Interviewer: The target is the ferrous iron transporter FeoA-like domain-containing protein from Methylophaga.

Target sequence: MTDSSLACTLWQLQEGKSAFILATNKDINPILDARIQDLGLGIGEQIRCLCKGPFNGTIVIQVGDCIYSLDPSLAKQIQVIALG

Starting nanobody: QVQLVESGGGLVQAGGSLRLSCAASGYTSSIFIYGWFRQAPGKEREGVAAMNVRNGTKLYADSVKGRFTISRDKGKNTVYLQMDSLKPEDTATYYCAAASRDVYGPTKVHWGQGTQVTVSS

Designer: All structures and binding effects here are computed, not measured.

Interviewer: Numbering each chain sequentially, what does Arg101→Ala in the binder's CDR3 do?

Designer: It is predicted to stabilize the complex and becomes the running best. Arginine rests against target Ile43, which alanine hardly reaches. Losing contact doesn't explain the gain, though a long, charged side chain may be costly beside a hydrophobic one.

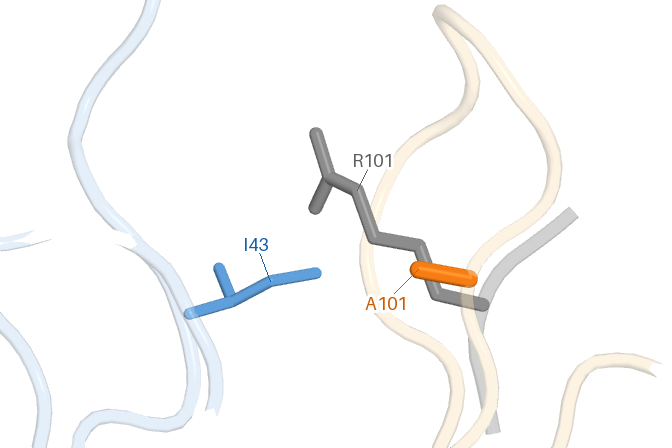
Arg101→Ala beside target Ile43, with the old side chain gray, the new one orange and target residues blue. Throughout, dashed lines are the polar contacts of just the one model drawn; only those that persist from model to model count as bonds in the text.

Interviewer: And Leu59→Tyr in CDR2, with Ala97→Met and Lys108→Gln in CDR3?

Designer: This mutant is predicted to destabilize the complex. Tyr59 gains target Gln46 and a hydrogen bond to the Gly84 backbone but loses Ala19, while Met97 reaches target Ile81. Binder Asn52 and Thr57 leave target Phe20, and binder Asp62 loses its salt bridge to target Lys17. Those losses may outweigh the gains.

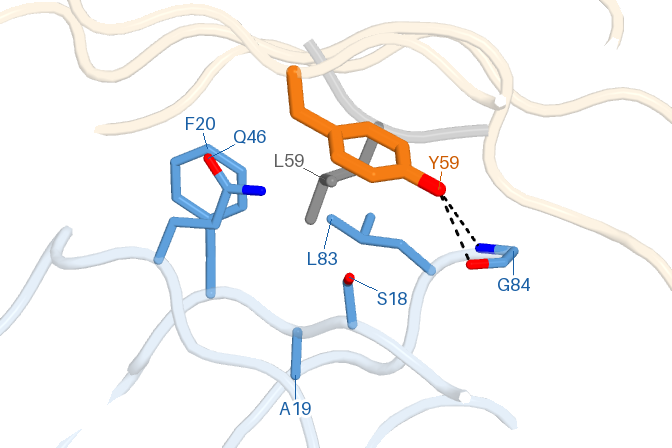
Leu59→Tyr among target Ser18, Ala19, Phe20, Gln46, Leu83 and Gly84.

Interviewer: What about Leu59→Thr with Gly105→Asp in CDR3?

Designer: Strong destabilization is predicted. Leu59 covers target Ser18, Ala19, Phe20 and Leu83, which a short, polar threonine might do poorly. However, the mutant cannot be placed reliably, and neither swap is isolated.

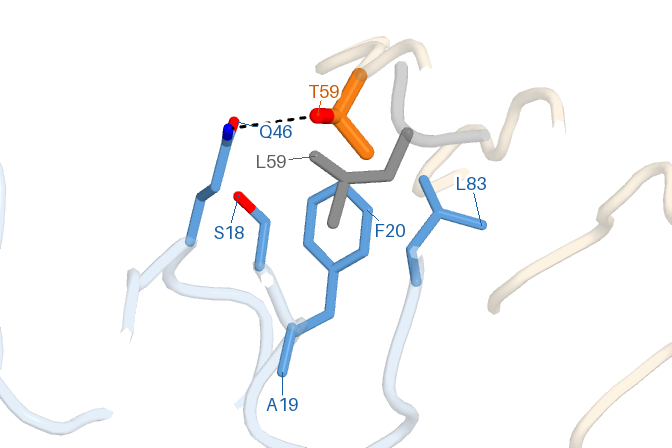
Leu59→Thr near target Ser18, Ala19, Phe20 and Leu83.

Interviewer: Thr57→Asp alone, in CDR2?

Designer: Predicted stability is essentially unchanged, so threonine stays. Both side chains lie against target Phe20, suggesting that this position tolerates a charge.

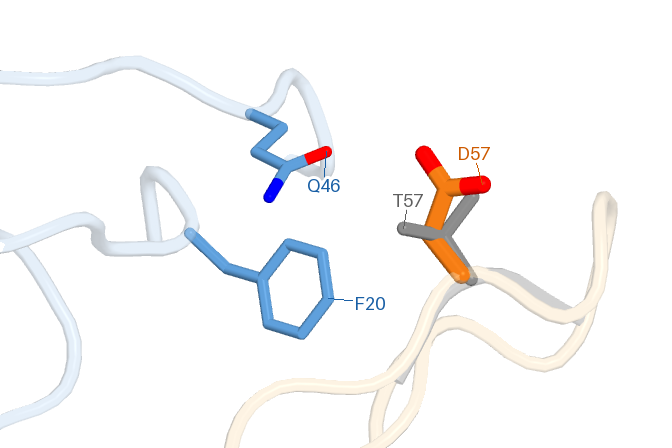
Thr57→Asp beside target Phe20 and Gln46.

Interviewer: How do Ala99→Met, Ala101→Arg and Val109→Met fare in CDR3?

Designer: Together they are predicted to destabilize the complex. Met99 gains target Leu22 and Ile81, but residue 109 trades hydrophobic target Leu6 for charged Asp3, a poor partner for methionine. Arginine's return against target Ile43 may also hurt.

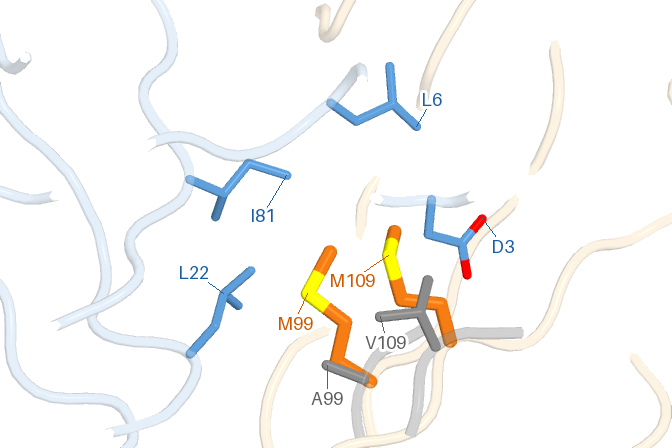
Val109→Met and Ala99→Met with target Asp3, Leu6, Leu22 and Ile81.

Interviewer: And Thr57→Leu with Val109→Asp?

Designer: The pair is predicted to stabilize the complex, and both join the running best. Residue 57 still meets target Phe20, and residue 109 target Leu6, so the contacts leave the gain unexplained. Leucine plausibly suits the aromatic ring better, but either swap could be responsible.

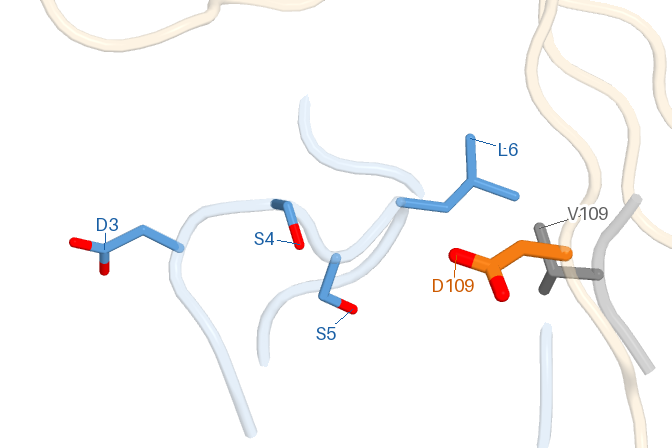
Val109→Asp near target Asp3, Ser4, Ser5 and Leu6.

Interviewer: What does Lys108→Phe do by itself?

Designer: It is predicted to destabilize the complex greatly, leaving no trustworthy arrangement of the partners. Lys108 has no persistent target contact, so the contacts offer no explanation.

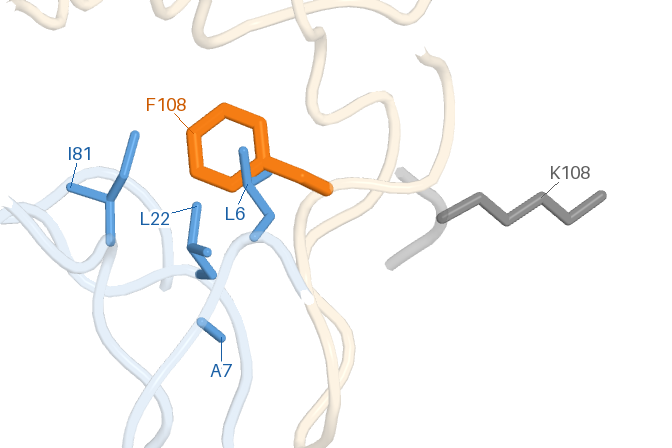
Lys108→Phe laid onto the earlier design's pose, with target Leu6, Ala7, Leu22 and Ile81.

Interviewer: How about Arg54→Gly in CDR2, with Ala101→Arg and Thr107→Ser in CDR3?

Designer: The prediction is a destabilized complex. Residue 54 loses its faint touch on target Ile43, while Arg101 leans on that residue again. Ser107 keeps the hydrogen bond to the target Leu22 backbone but loses the packing there, and binder Phe32 leaves target Gly44.

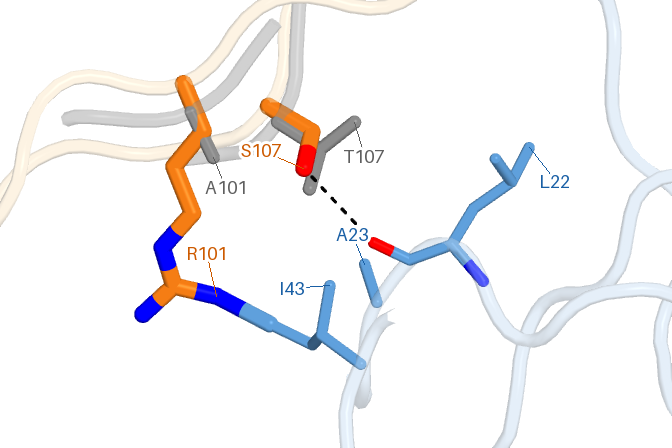
Thr107→Ser and Ala101→Arg with target Leu22, Ala23 and Ile43.

Interviewer: And Thr107→Ser alone?

Designer: That too is predicted to destabilize the complex. Again the hydrogen bond to target Leu22 survives while the packing goes. Serine lacks threonine's methyl group, so that small nonpolar contact appears to matter.

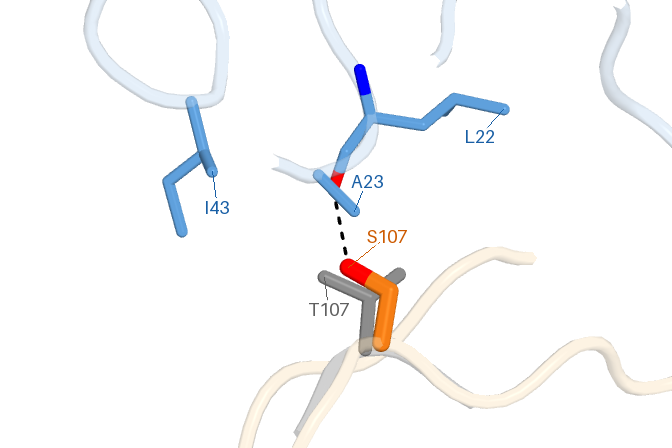
Thr107→Ser beside target Leu22, Ala23 and Ile43.

Interviewer: What comes of Leu57→Met with Ala101→Tyr?

Designer: They are predicted to destabilize the complex. Met57 keeps target Phe20 and adds Gln46, while Tyr101 settles against target Ile43. As with arginine, bulk at 101 may be unwelcome, though this pair cannot establish that.

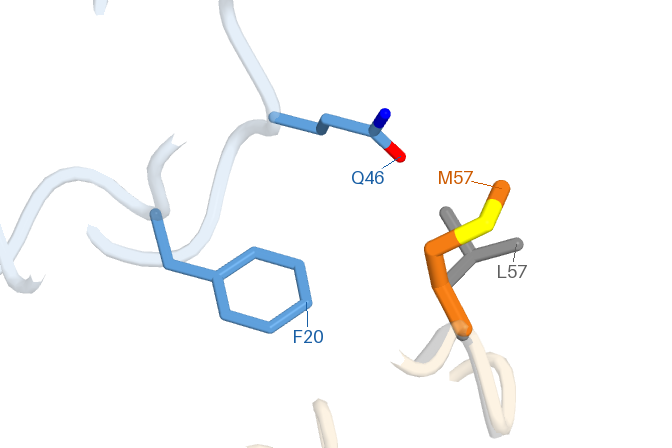
Leu57→Met beside target Phe20 and Gln46.

Interviewer: Ile33→Tyr in CDR1, with Asp109→Gly?

Designer: A large destabilization is predicted, and the binder's placement becomes uncertain. In the running best, Ile33 sits against target Phe20 and Leu22, and Asp109 against target Leu6. Tyrosine might crowd the first site, or glycine might loosen the second.

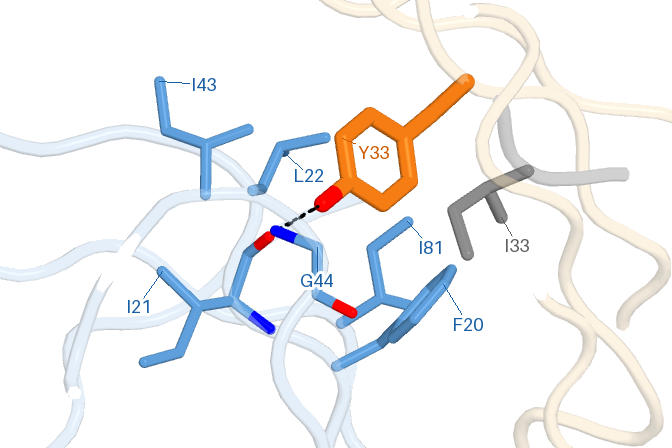
Ile33→Tyr among target Phe20, Leu22, Ile43 and Ile81.

Interviewer: What about Leu57→Phe with Leu59→Asp?

Designer: This mutant is predicted to destabilize the complex severely. Phe57 stays on target Phe20. Asp59 hydrogen-bonds to target Ser18 and touches Phe20 and Leu83, but loses Ala19. Putting a carboxylate among hydrophobic side chains may cost more than the bond repays, although Phe57 could contribute.

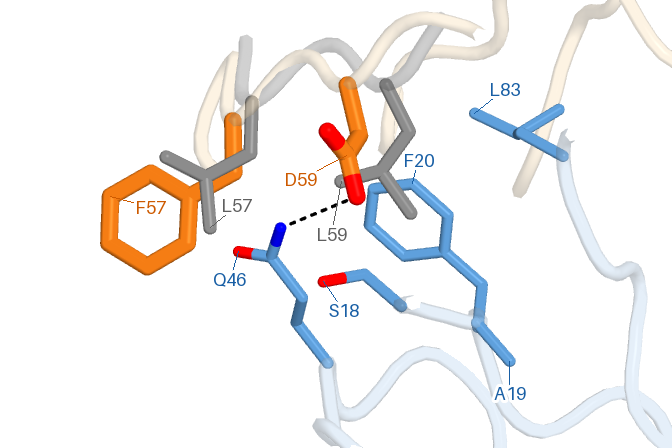
Leu59→Asp and Leu57→Phe with target Ser18, Ala19, Phe20 and Leu83.

Interviewer: And Ala50→Leu and Met51→Ile in CDR2, with Asp109→Asn?

Designer: The computed complex is strongly destabilized. Residues 51 and 109 keep their contacts, while Leu50 extends beyond target Phe20 to Ile81 and Leu83. Target Gly84 loses its backbone hydrogen bond with binder Gly47 and its contact with binder Ala61. Perhaps the larger residue 50 props the framework away.

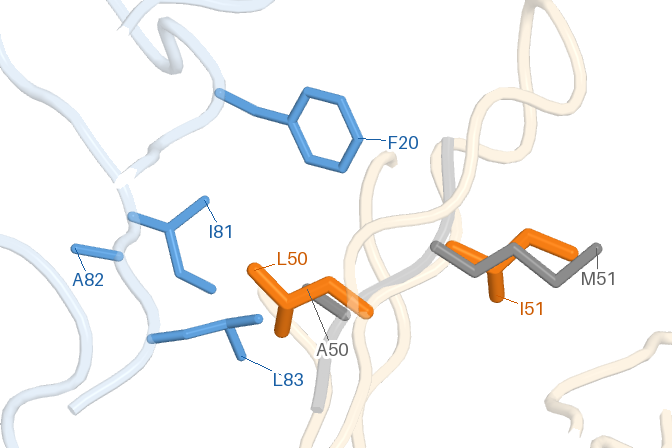
Ala50→Leu and Met51→Ile with target Phe20, Ile81, Ala82 and Leu83.

Interviewer: What does Phe32→Leu do in CDR1?

Designer: On its own, it is predicted to destabilize the complex sharply. Phenylalanine spans target Leu22, Ile43 and Gly44, whereas leucine only grazes Ile43. Binder Thr107 also loses its packing against target Leu22. Hydrophobicity alone seems insufficient without the ring's breadth.

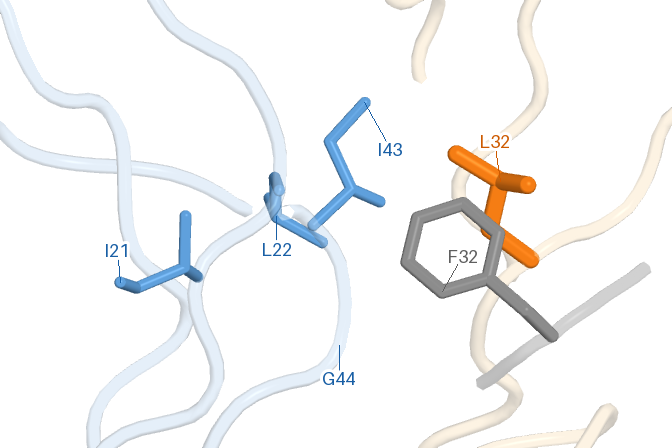
Phe32→Leu with target Ile21, Leu22, Ile43 and Gly44.

Interviewer: How do Ala98→Tyr, Thr107→Val and Asp109→Gln fare in CDR3?

Designer: They are predicted to destabilize the complex greatly. Tyr98 only brushes target Leu6, as alanine does, and Gln109 adds hydrogen bonds to target Ser5 and the Leu6 backbone. Val107 touches target Leu22 and Ala23 but has no hydroxyl to bond with the Leu22 backbone, a plausible cause that isn't isolated here.

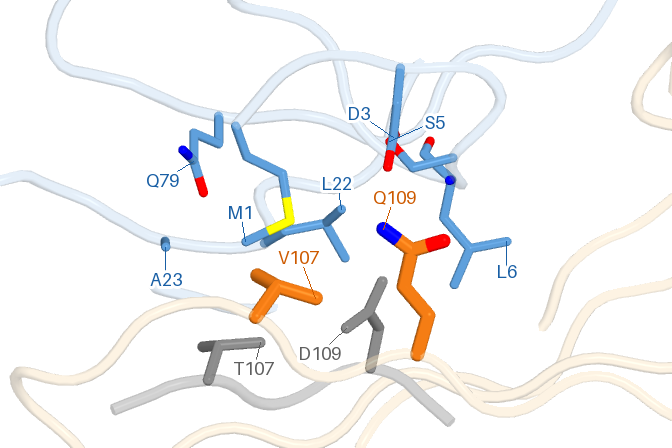
Asp109→Gln and Thr107→Val with target Ser5, Leu6, Leu22 and Ala23.

Interviewer: And Pro106→Tyr, Lys108→Phe and Asp109→Tyr in that loop?

Designer: The trio is predicted to stabilize the complex and becomes the running best. Tyr106 reaches target Lys26, where proline has no lasting contact. Tyr109 keeps target Leu6, adds Leu22 and hydrogen-bonds to Gln79, while binder Ala97 gains target Leu6. Phe108, so unfavorable alone, still has no persistent partner. The tyrosines may compensate for it, but their contributions cannot be separated.

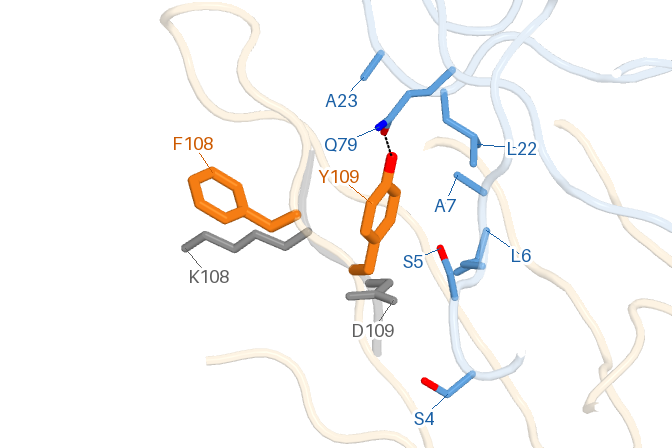
Asp109→Tyr and Lys108→Phe with target Leu6, Ala7, Leu22 and Gln79.

Interviewer: What about Phe32→Tyr with Thr107→Leu?

Designer: Strong destabilization is predicted. Leu107 shifts to target Ala23, giving up both packing and hydrogen bonding at Leu22. Tyr32 now bonds to that backbone but loses target Gly44, and binder Ile33 also leaves target Leu22. Supplying the bond from elsewhere apparently doesn't make up for the disturbed packing.

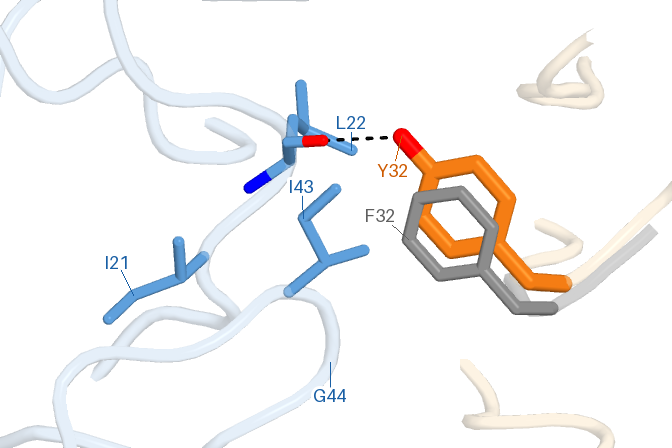
Phe32→Tyr with target Ile21, Leu22, Ile43 and Gly44.

Interviewer: Which design is best overall?

Designer: The one carrying Thr57→Leu, Arg101→Ala, Pro106→Tyr, Lys108→Phe and Val109→Tyr. Its complex is predicted to be far more stable than the starting one, with a confidently modelled interface.

Final sequence: QVQLVESGGGLVQAGGSLRLSCAASGYTSSIFIYGWFRQAPGKEREGVAAMNVRNGLKLYADSVKGRFTISRDKGKNTVYLQMDSLKPEDTATYYCAAASADVYGYTFYHWGQGTQVTVSS

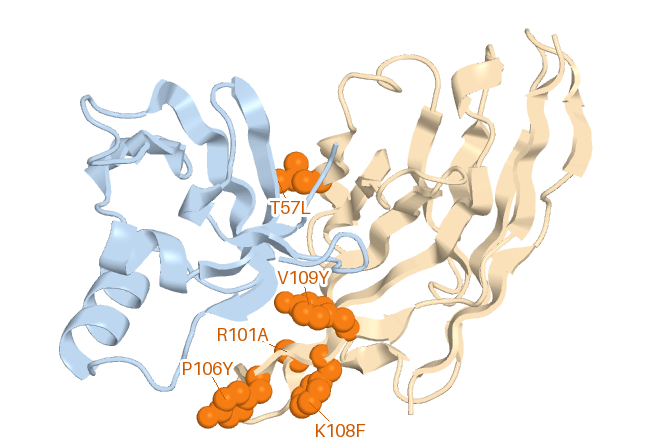
The whole final complex, target pale blue and binder pale orange, with side chains that differ from the start as orange spheres.

Interviewer: So what does this target want from a binder?

Designer: The predictions favor nonpolar cover over target Leu6, Phe20, Leu22, Ile43 and Ile81. The clearest evidence supports binder Phe32, with its broad ring, and Thr107, with both hydroxyl and methyl against target Leu22. At 101, alanine is preferred to arginine.

Combined swaps suggest, less firmly, keeping binder Ile33 and Leu59 aliphatic, Ala50 small, leucine at the more tolerant 57, and tyrosines at 106 and 109. The modelled framework contributes too: Phe37 and Trp111 cover target Leu6, Gly47 bonds to the target backbone at Ala82 and Gly84, and Asp62 pairs with target Lys17.

The predictions argue against shrinking binder residue 32 or replacing Thr107 and, more tentatively, against polar residues at 59 or bulk at 33, 50 and 101. They generally disfavor new contacts gained at the expense of these established ones.